# Tuning a nanobody against S-adenosylmethionine decarboxylase

One phenylalanine is the only aromatic residue in this site on bacterial S-adenosylmethionine decarboxylase proenzyme. It lies on a glutamate-bearing helix, beside strands that offer valines and an isoleucine. All structures and binding changes described here were computed, not observed in experiments.

Target sequence: MNALGRQILVEFYHCNPRVLNDRDRIASAMGEAARLSGATVVEEVFHLFNPYGISGVVVIAESHLSIHTWPEYGYAAVDLFTCGEEILPEKAFEHLQKELGSESVSVMELKRGILEPKDKPLRHKPILPAEDTCGEAA

Starting nanobody: EVQLVESGGGLVQAGGSLGLSCSASGLKSSFYFLGWYRQAPGKQREFVARIGYSGGTEYADTVKGRFTISRDNAKNTVYLQMNSLKPEDTAVYYCSSTLFTAHPYWGQGTLVTVSS

Modelled complex:
């Protein structure tokens, strides 16, 4: 079955609550996780909520990596949407587990963009005259 | 229950080649690292190589250029091709499986003996 990409959902349990409420550390950890996976970072946005918790997104050339933290539960929800086989999601999540201090995780994967193509393979971007790789969705 | 079963160990002459395989069962996700460690008599278990589900590889410096790790995700099987073997490569080789930073699951080990 052809699919445009996949969404990978990771639950990080028993994280360090101080890290989960530290916007600069979360932003740094997320950006580095994206780079270690082989992704090209395009833009980063992170917001610290009152009284606590962080929501953020790293936009990558291959799609995005996002996080939401609950310091009060020692829990972070991270998701990666990716369309490239060159991306190494396990490297990103290994780094995040170390940085968050998480003692246990669970992982779910979903295929996205399952379409019934006629006569052409699925592509996440049009074919360009220059070298083409997995890039930004629409 | 995660189970790891190694095969392919044996006796080989220095300069020769040997292939190891490890069949993994009971993995609850596709994001396990699969890898190989080895333990020579009287020494600590040391890292040899690992491969992520997406194909990223890492090697110990002592085996770079001589050993190649690969995996077949459909079969949950990891392979270690060992070329240009040296007597120093003699060890029990253990298959490992790790979800991110969790403690690894281990196989029973397979003995590789490299004679001069």
């Amino acid at each position: 079955m052809n699919a445009l990409g996949r969404q990978i959902l990771v639950e990080f349990y028993h994280c360090n609550p101080r890290v989960l409420n530290d916007r600069d550390r979360i932003a740094s950890a997320m950006g580095e996780a994206a780079r270690l996976s082989g992704a090209t970072v395009v833009e980063e946005v992170f917001h610290l909520f009152n009284p606590y918790g962080i929501s953020g997104v790293v936009v990558i050339a291959e799609s995005h990596l996002s996080i939401h933290t609950w310091p009060e539960y020692g829990y972070a929800a991270v998701d990666l949407f990716t369309c490239g086989e060159e991306i190494l999601p396990e490297k990103a999540f290994e780094h995040l587990q170390k940085e968050l201090g998480s003692e246990s995780v669970s992982v779910m994967e979903l295929k996205r963009g399952i379409l019934e193509p006629k006569d052409k393979p699925l592509r996440h971007k049009p074919i360009l005259p220059a070298e083409d790789t997995c890039g930004e969705a629409a | 229950e995660v189970q790891l079963v190694e095969s392919g160990g044996g006796l080989v002459q220095a300069g020769g080649s040997l292939g190891l395989s490890c069949s993994a069962s009971g993995l609850k996700s596709s994001f396990y690292f699969l890898g190989w460690y080895r333990q020579a008599p009287g020494k600590q278990r040391e890292f040899v190589a690992r491969i992520g589900y997406s194909g990223g590889t890492e090697y110990a410096d002592t085996v770079k250029g001589r050993f190649t790790i690969s995996r077949d995700n459909a079969k949950n099987t990891v392979y270690l091709q060992m070329n240009s073997l040296k007597p120093e490569d003699t060890a029990v080789y253990y298959c490992s499986s790790t979800l991110f930073t969790a403690h690894p699951y281990w196989g029973q080990g397979t003995l590789v003996t490299v004679s001069s």

Numbering is sequential along each chain, with no antibody scheme. Mutations always belong to the binder, and each variant was compared with the template, the best design up to that point.

At the start, binder F100 in CDR3 rested on that phenylalanine, target F93. CDR1 reached the target's strands at I8, V107 and E109, while CDR2 met the helix at target E90, K91 and E94.

## F33G+G52N+L99V+F100G

Predicted binding after these mutations was far worse than the template's, and no reliable pose emerged. Binder F33 in CDR1 had lain against target E90, K91 and E94, and G52 in CDR2 had grazed E90. In CDR3, L99 had touched target V105, while F100 covered E90, F93, E94, V105 and V107. Losing two rings probably removed much of the buried surface, though no mutation was isolated.

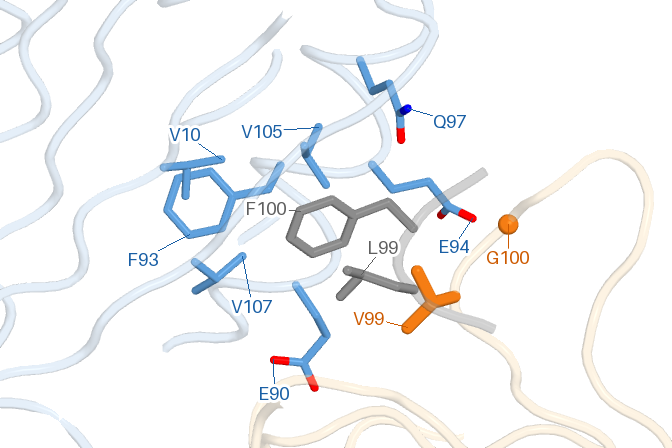
Binder F100G and L99V are laid onto the earlier pose near target F93, V105 and V107, with old side chains gray, new ones orange and target residues blue. Only one of the repeated predictions is pictured each time, with dashes for its possible hydrogen bonds; the description keeps to bonds found in a majority of the models.

## F33Y+G52S+S54D+T101R

Against the template, this variant ranked far lower for predicted binding and could not be placed with confidence. Binder S54 in CDR2 had hydrogen-bonded to target E90, and T101 in CDR3 had bonded to Q97 and touched K98. Aspartate near E90 and arginine near K98 could each bring repulsion, but the mutations at 33 and 52 may also have mattered.

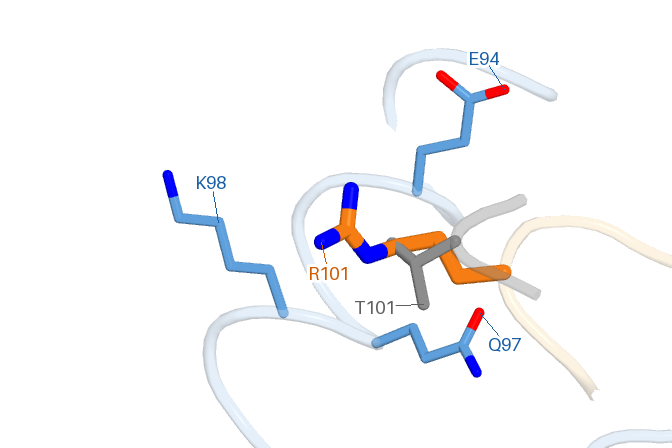
Binder T101R is shown with target E94, Q97 and K98.

## S30R+A102N

With S30R+A102N, the binder was expected to bind more tightly. In CDR1, R30 turned the serine's hydrogen bond to target E109 into a salt bridge, although it also approached the positive target R6. In CDR3, A102 had only brushed target Q97, whereas N102 hydrogen-bonded to it. Either gain could explain the result, and both mutations entered the template.

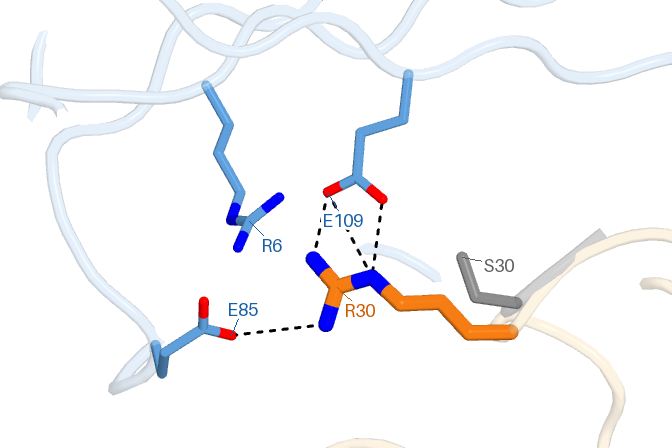
Binder S30R is shown with target R6, E85 and E109.

## F31S+S54A

The binder carrying F31S+S54A fell far short of the template in predicted binding, with no dependable pose. Its F31 in CDR1 had nestled against target I8, P89, V107 and E109, a largely nonpolar surface that serine is too small to cover. Alanine at 54 also lacked the hydroxyl that had bonded to target E90. Both losses were plausible causes.

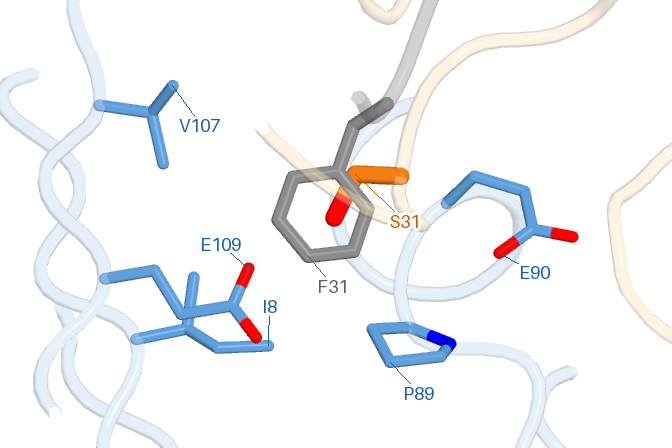
Binder F31S is shown with target I8, P89, V107 and E109.

## K28V+F100W

The computed change for K28V+F100W was a large decrease in binding. Binder K28 in CDR1 had made no lasting target contact, while F100 sat between the target's helix and strands. The bulkier tryptophan may have fitted poorly among these neighbours, or valine may have altered CDR1. Without a trustworthy pose, the cause stayed open.

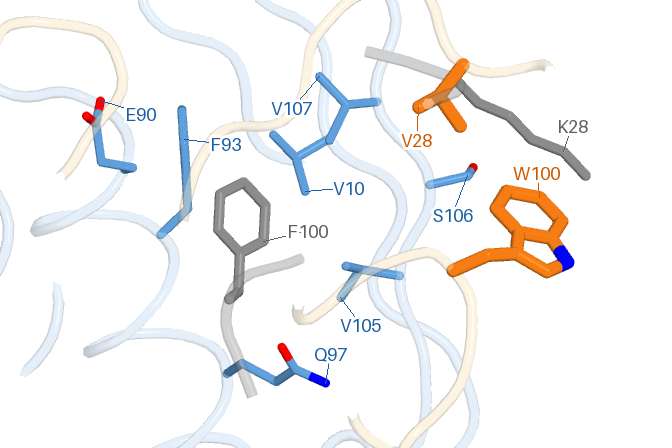
Binder F100W and K28V are laid onto the earlier pose, with target V10, F93, V105 and V107.

## R30K+F100L

This variant's modelled binding was much weaker than the template's, and its pose was unresolved. Lysine kept the charge with which binder R30 had paired with target E109, but offered less reach. Leucine kept position 100 hydrophobic but gave up the flat ring beside target F93. Chemically similar replacements were not enough, at least in combination.

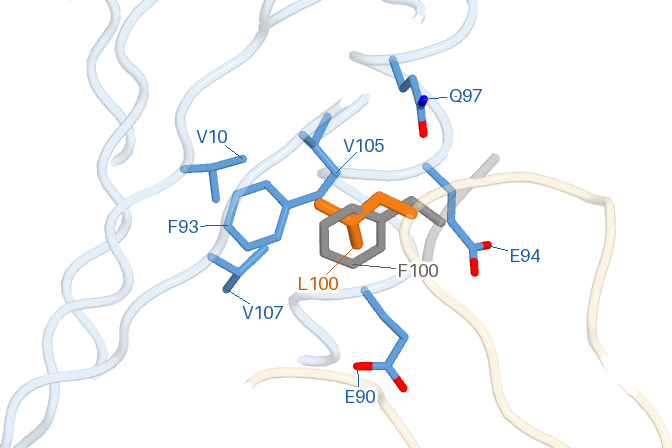
Binder F100L is shown with target F93, V105 and V107.

## F100V+T101A

Binding after F100V+T101A was predicted to be far poorer, with no credible placement. Valine was probably too short to span target F93, V105 and V107. Binder T101 had touched target E94 and bonded to Q97 through both backbone and side chain, and alanine could keep only the backbone bond.

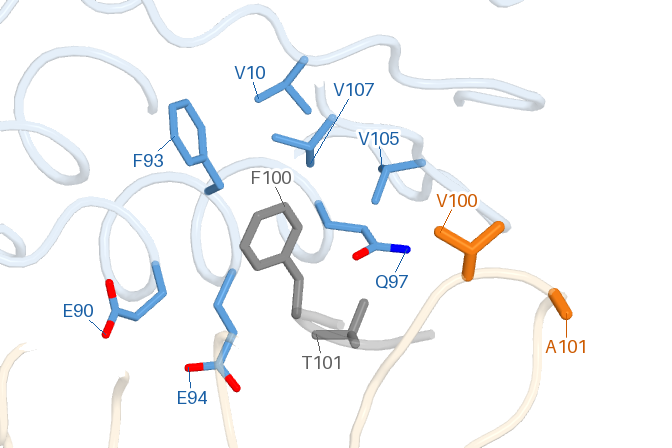
Binder F100V and T101A are laid onto the earlier pose near target F93, Q97, V105 and V107.

## F33N+Y53M

This pair ranked well below the template for predicted binding and gave no settled pose. Binder F33 had covered target E90 and E94. Y53 in CDR2 had bonded to E90 through its backbone, which methionine could also do in principle. That made the missing ring at 33 a reasonable but unproven suspect.

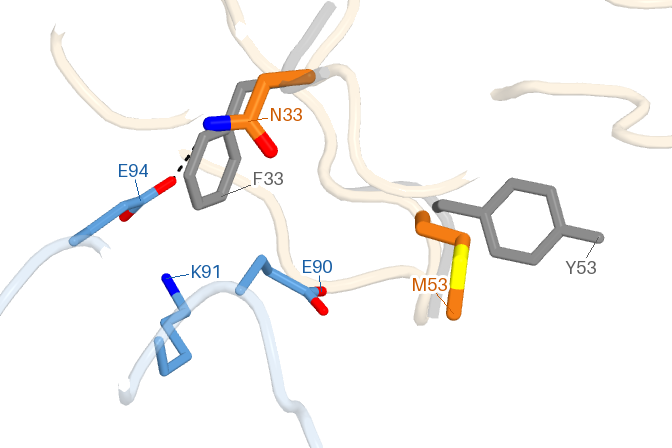
Binder F33N and Y53M are shown with target E90, K91 and E94.

## R50Y

With R50Y, the binder was expected to bind less tightly. Its R50 in CDR2 had formed a salt bridge with target E94 while lying near the like-charged K91. Tyrosine made no steady contact, so in this template the salt bridge apparently outweighed the repulsion.

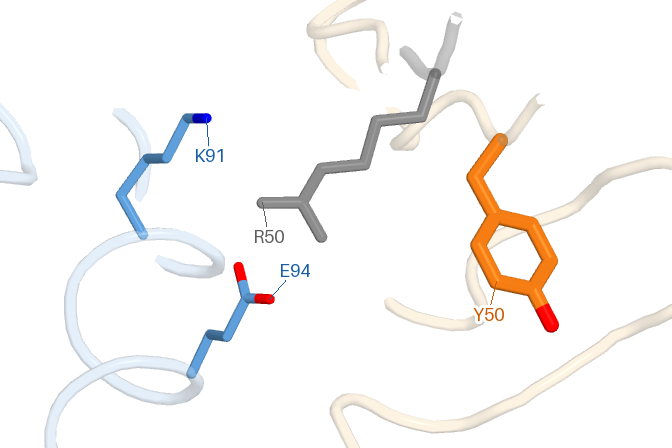
Binder R50Y is shown with target K91 and E94.

## F33Y+T98Q+F100W+T101H

The binder carrying these four mutations outperformed the template in predicted binding. Y33 gave up packing on target E90 but added a hydrogen bond to E94. W100 retained target E90, F93, E94 and V105, and traded V107 for V10. H101 kept the packing on target E94 and Q97 and the backbone bond to Q97, but lost the side-chain bond. Q98 in CDR3, like the threonine before it, made no lasting contact.

Elsewhere, binder F31 gained target E90 and N102 gained S104, while R50 left E94 and K91, and Y53 lost its bond to E90. All four mutations were carried forward, with the credit undivided. F33Y and F100W had each appeared in a much poorer variant, so those combinations had been misleading guides to the individual mutations.

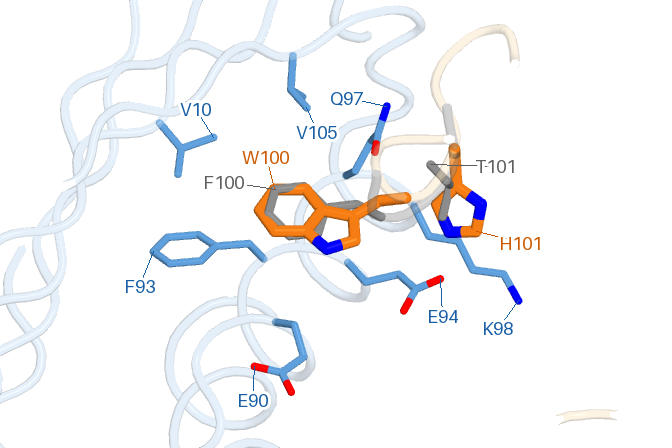
Binder F100W and T101H are shown with target V10, F93, E94, Q97 and V105.

## S54D+W100F+H101N+N102S

The prediction here was a steep drop in binding, without a reliable pose. Aspartate replaced binder S54, a hydrogen-bond partner of target E90, and three consecutive CDR3 side chains shrank. These had together covered target F93, E94, Q97, S104 and V105. Repulsion and lost packing could both have contributed.

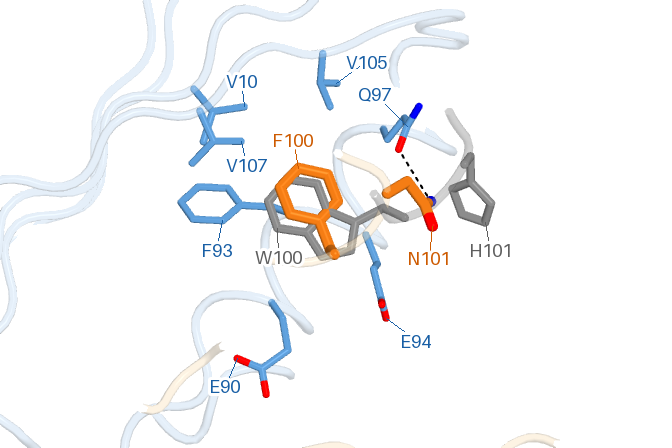
Binder W100F and H101N are shown with target F93, E94, Q97 and V105.

## N102S

With N102S alone, modelled binding was far weaker than the template's. Serine still bonded to target Q97, but lost the asparagine's packing on S104 and hydrogen bond to the V105 backbone. Binder R30 and F31 also lost some packing, though S54 gained a backbone bond to target E90. The longer amide seemed to matter because it linked the target's helix and strand.

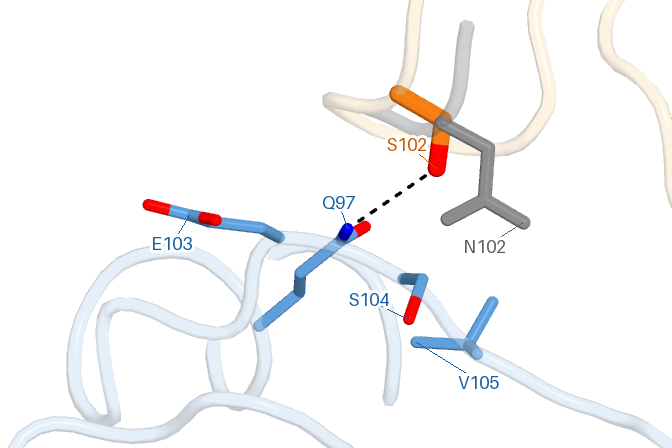
Binder N102S is shown with target Q97, S104 and V105.

## Y33R+S54Y+H101S+N102L

Predicted binding after these mutations was much worse, and no convincing pose was found. Leucine at 102 could not make the asparagine's hydrogen bonds, and serine at 101 offered less surface to target E94 and Q97. Arginine removed the ring at 33, while tyrosine may have crowded position 54 against target E90. Their effects could not be separated.

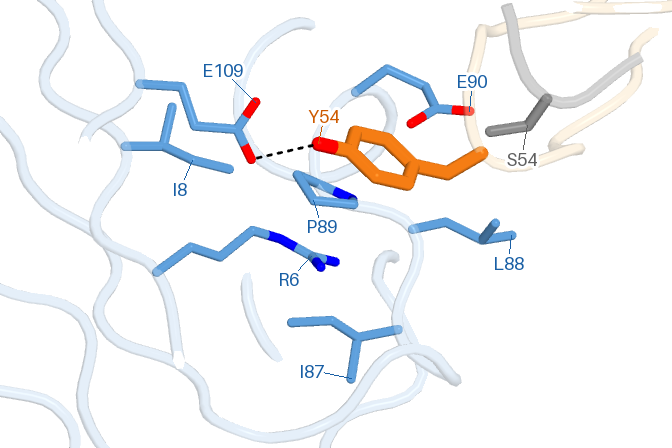
Binder S54Y is shown with target L88, P89 and E90.

## Y33W+H101L

This variant ranked lower than the template for predicted binding. W33 preserved the packing and hydrogen bond at target E94, and L101 kept the histidine's contacts while adding target K98. Binder R50 regained its salt bridge with E94 and S54 its backbone bond to E90. However, binder E58 came near the like-charged E94, and R30 and F31 lost some packing. These mixed changes did not clearly explain the decline.

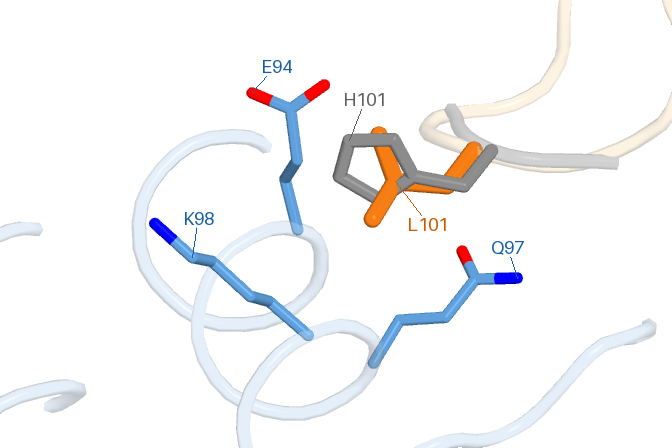
Binder H101L is shown with target E94, Q97 and K98.

## H101Y

With H101Y, the binder was expected to bind more tightly. Tyrosine kept the packing on target E94 and Q97 and the backbone bond to Q97, and extended to K98. Binder L99 lost target V107, and W100 lost V10. Leucine had also reached K98, so the benefit may have come from how a broad ring lay along the helix. Y101 joined the template.

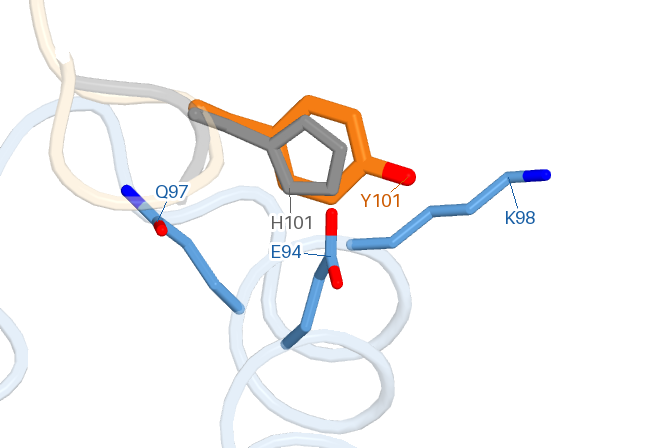
Binder H101Y is shown with target E94, Q97 and K98.

## S54D+Y101H

The binder carrying S54D+Y101H did far worse than the template in predicted binding, and its pose shifted. H101 lost target K98, although it bonded to the E94 backbone. D54 replaced the hydrogen bond to target E90 with a close approach of two negative charges. Since the histidine merely undid a smaller gain, that repulsion probably deepened the loss.

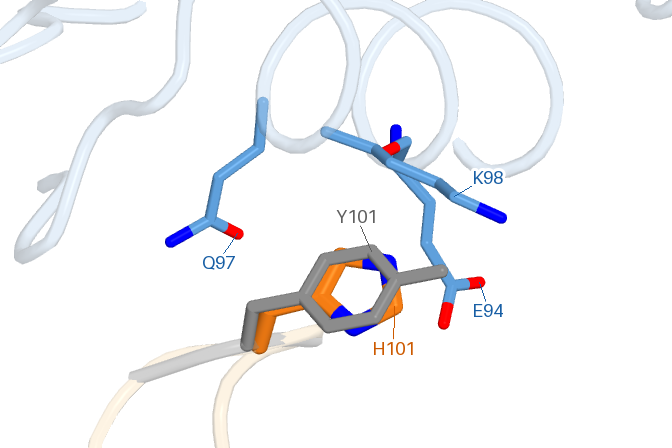
Binder Y101H is shown with target E94, Q97 and K98.

## The resulting design

The best design carried S30R+F33Y+T98Q+F100W+T101Y+A102N. Its predicted binding was far better than the starting nanobody's, with moderate confidence in the modelled interface.

Final sequence: EVQLVESGGGLVQAGGSLGLSCSASGLKSRFYYLGWYRQAPGKQREFVARIGYSGGTEYADTVKGRFTISRDNAKNTVYLQMNSLKPEDTAVYYCSSQLWYNHPYWGQGTLVTVSS

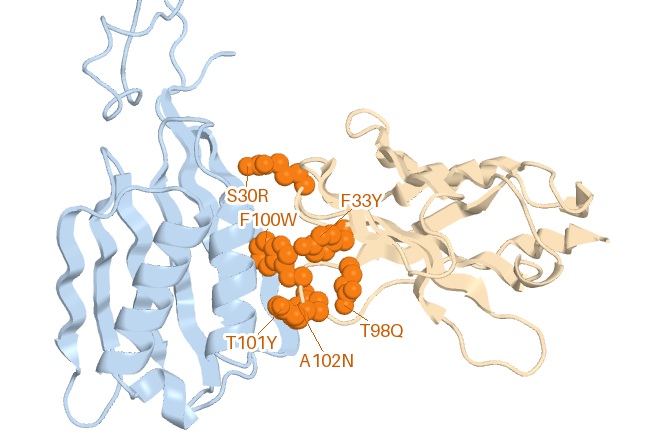
The final complex shows the target in pale blue and the binder in pale orange, with side chains that differ from the start as orange spheres.

## What the predictions favor

The predictions favored an aromatic core: binder F31 on target I8, P89 and V107, W100 across F93 and V105, and Y101 along E94, Q97 and K98. Around it they favored polar partners: binder R30 for target E109, Y33 for E94, S54 for E90, and N102 bridging Q97 and the V105 backbone. Single mutations directly supported Y101 and N102, while the other preferences rested on combinations and contacts.

The clearest things to avoid were shortening binder N102 to serine and placing an acid at 54 beside target E90. Every variant that removed the ring at 31, 33 or 100 was also predicted to bind far worse, though always alongside other mutations.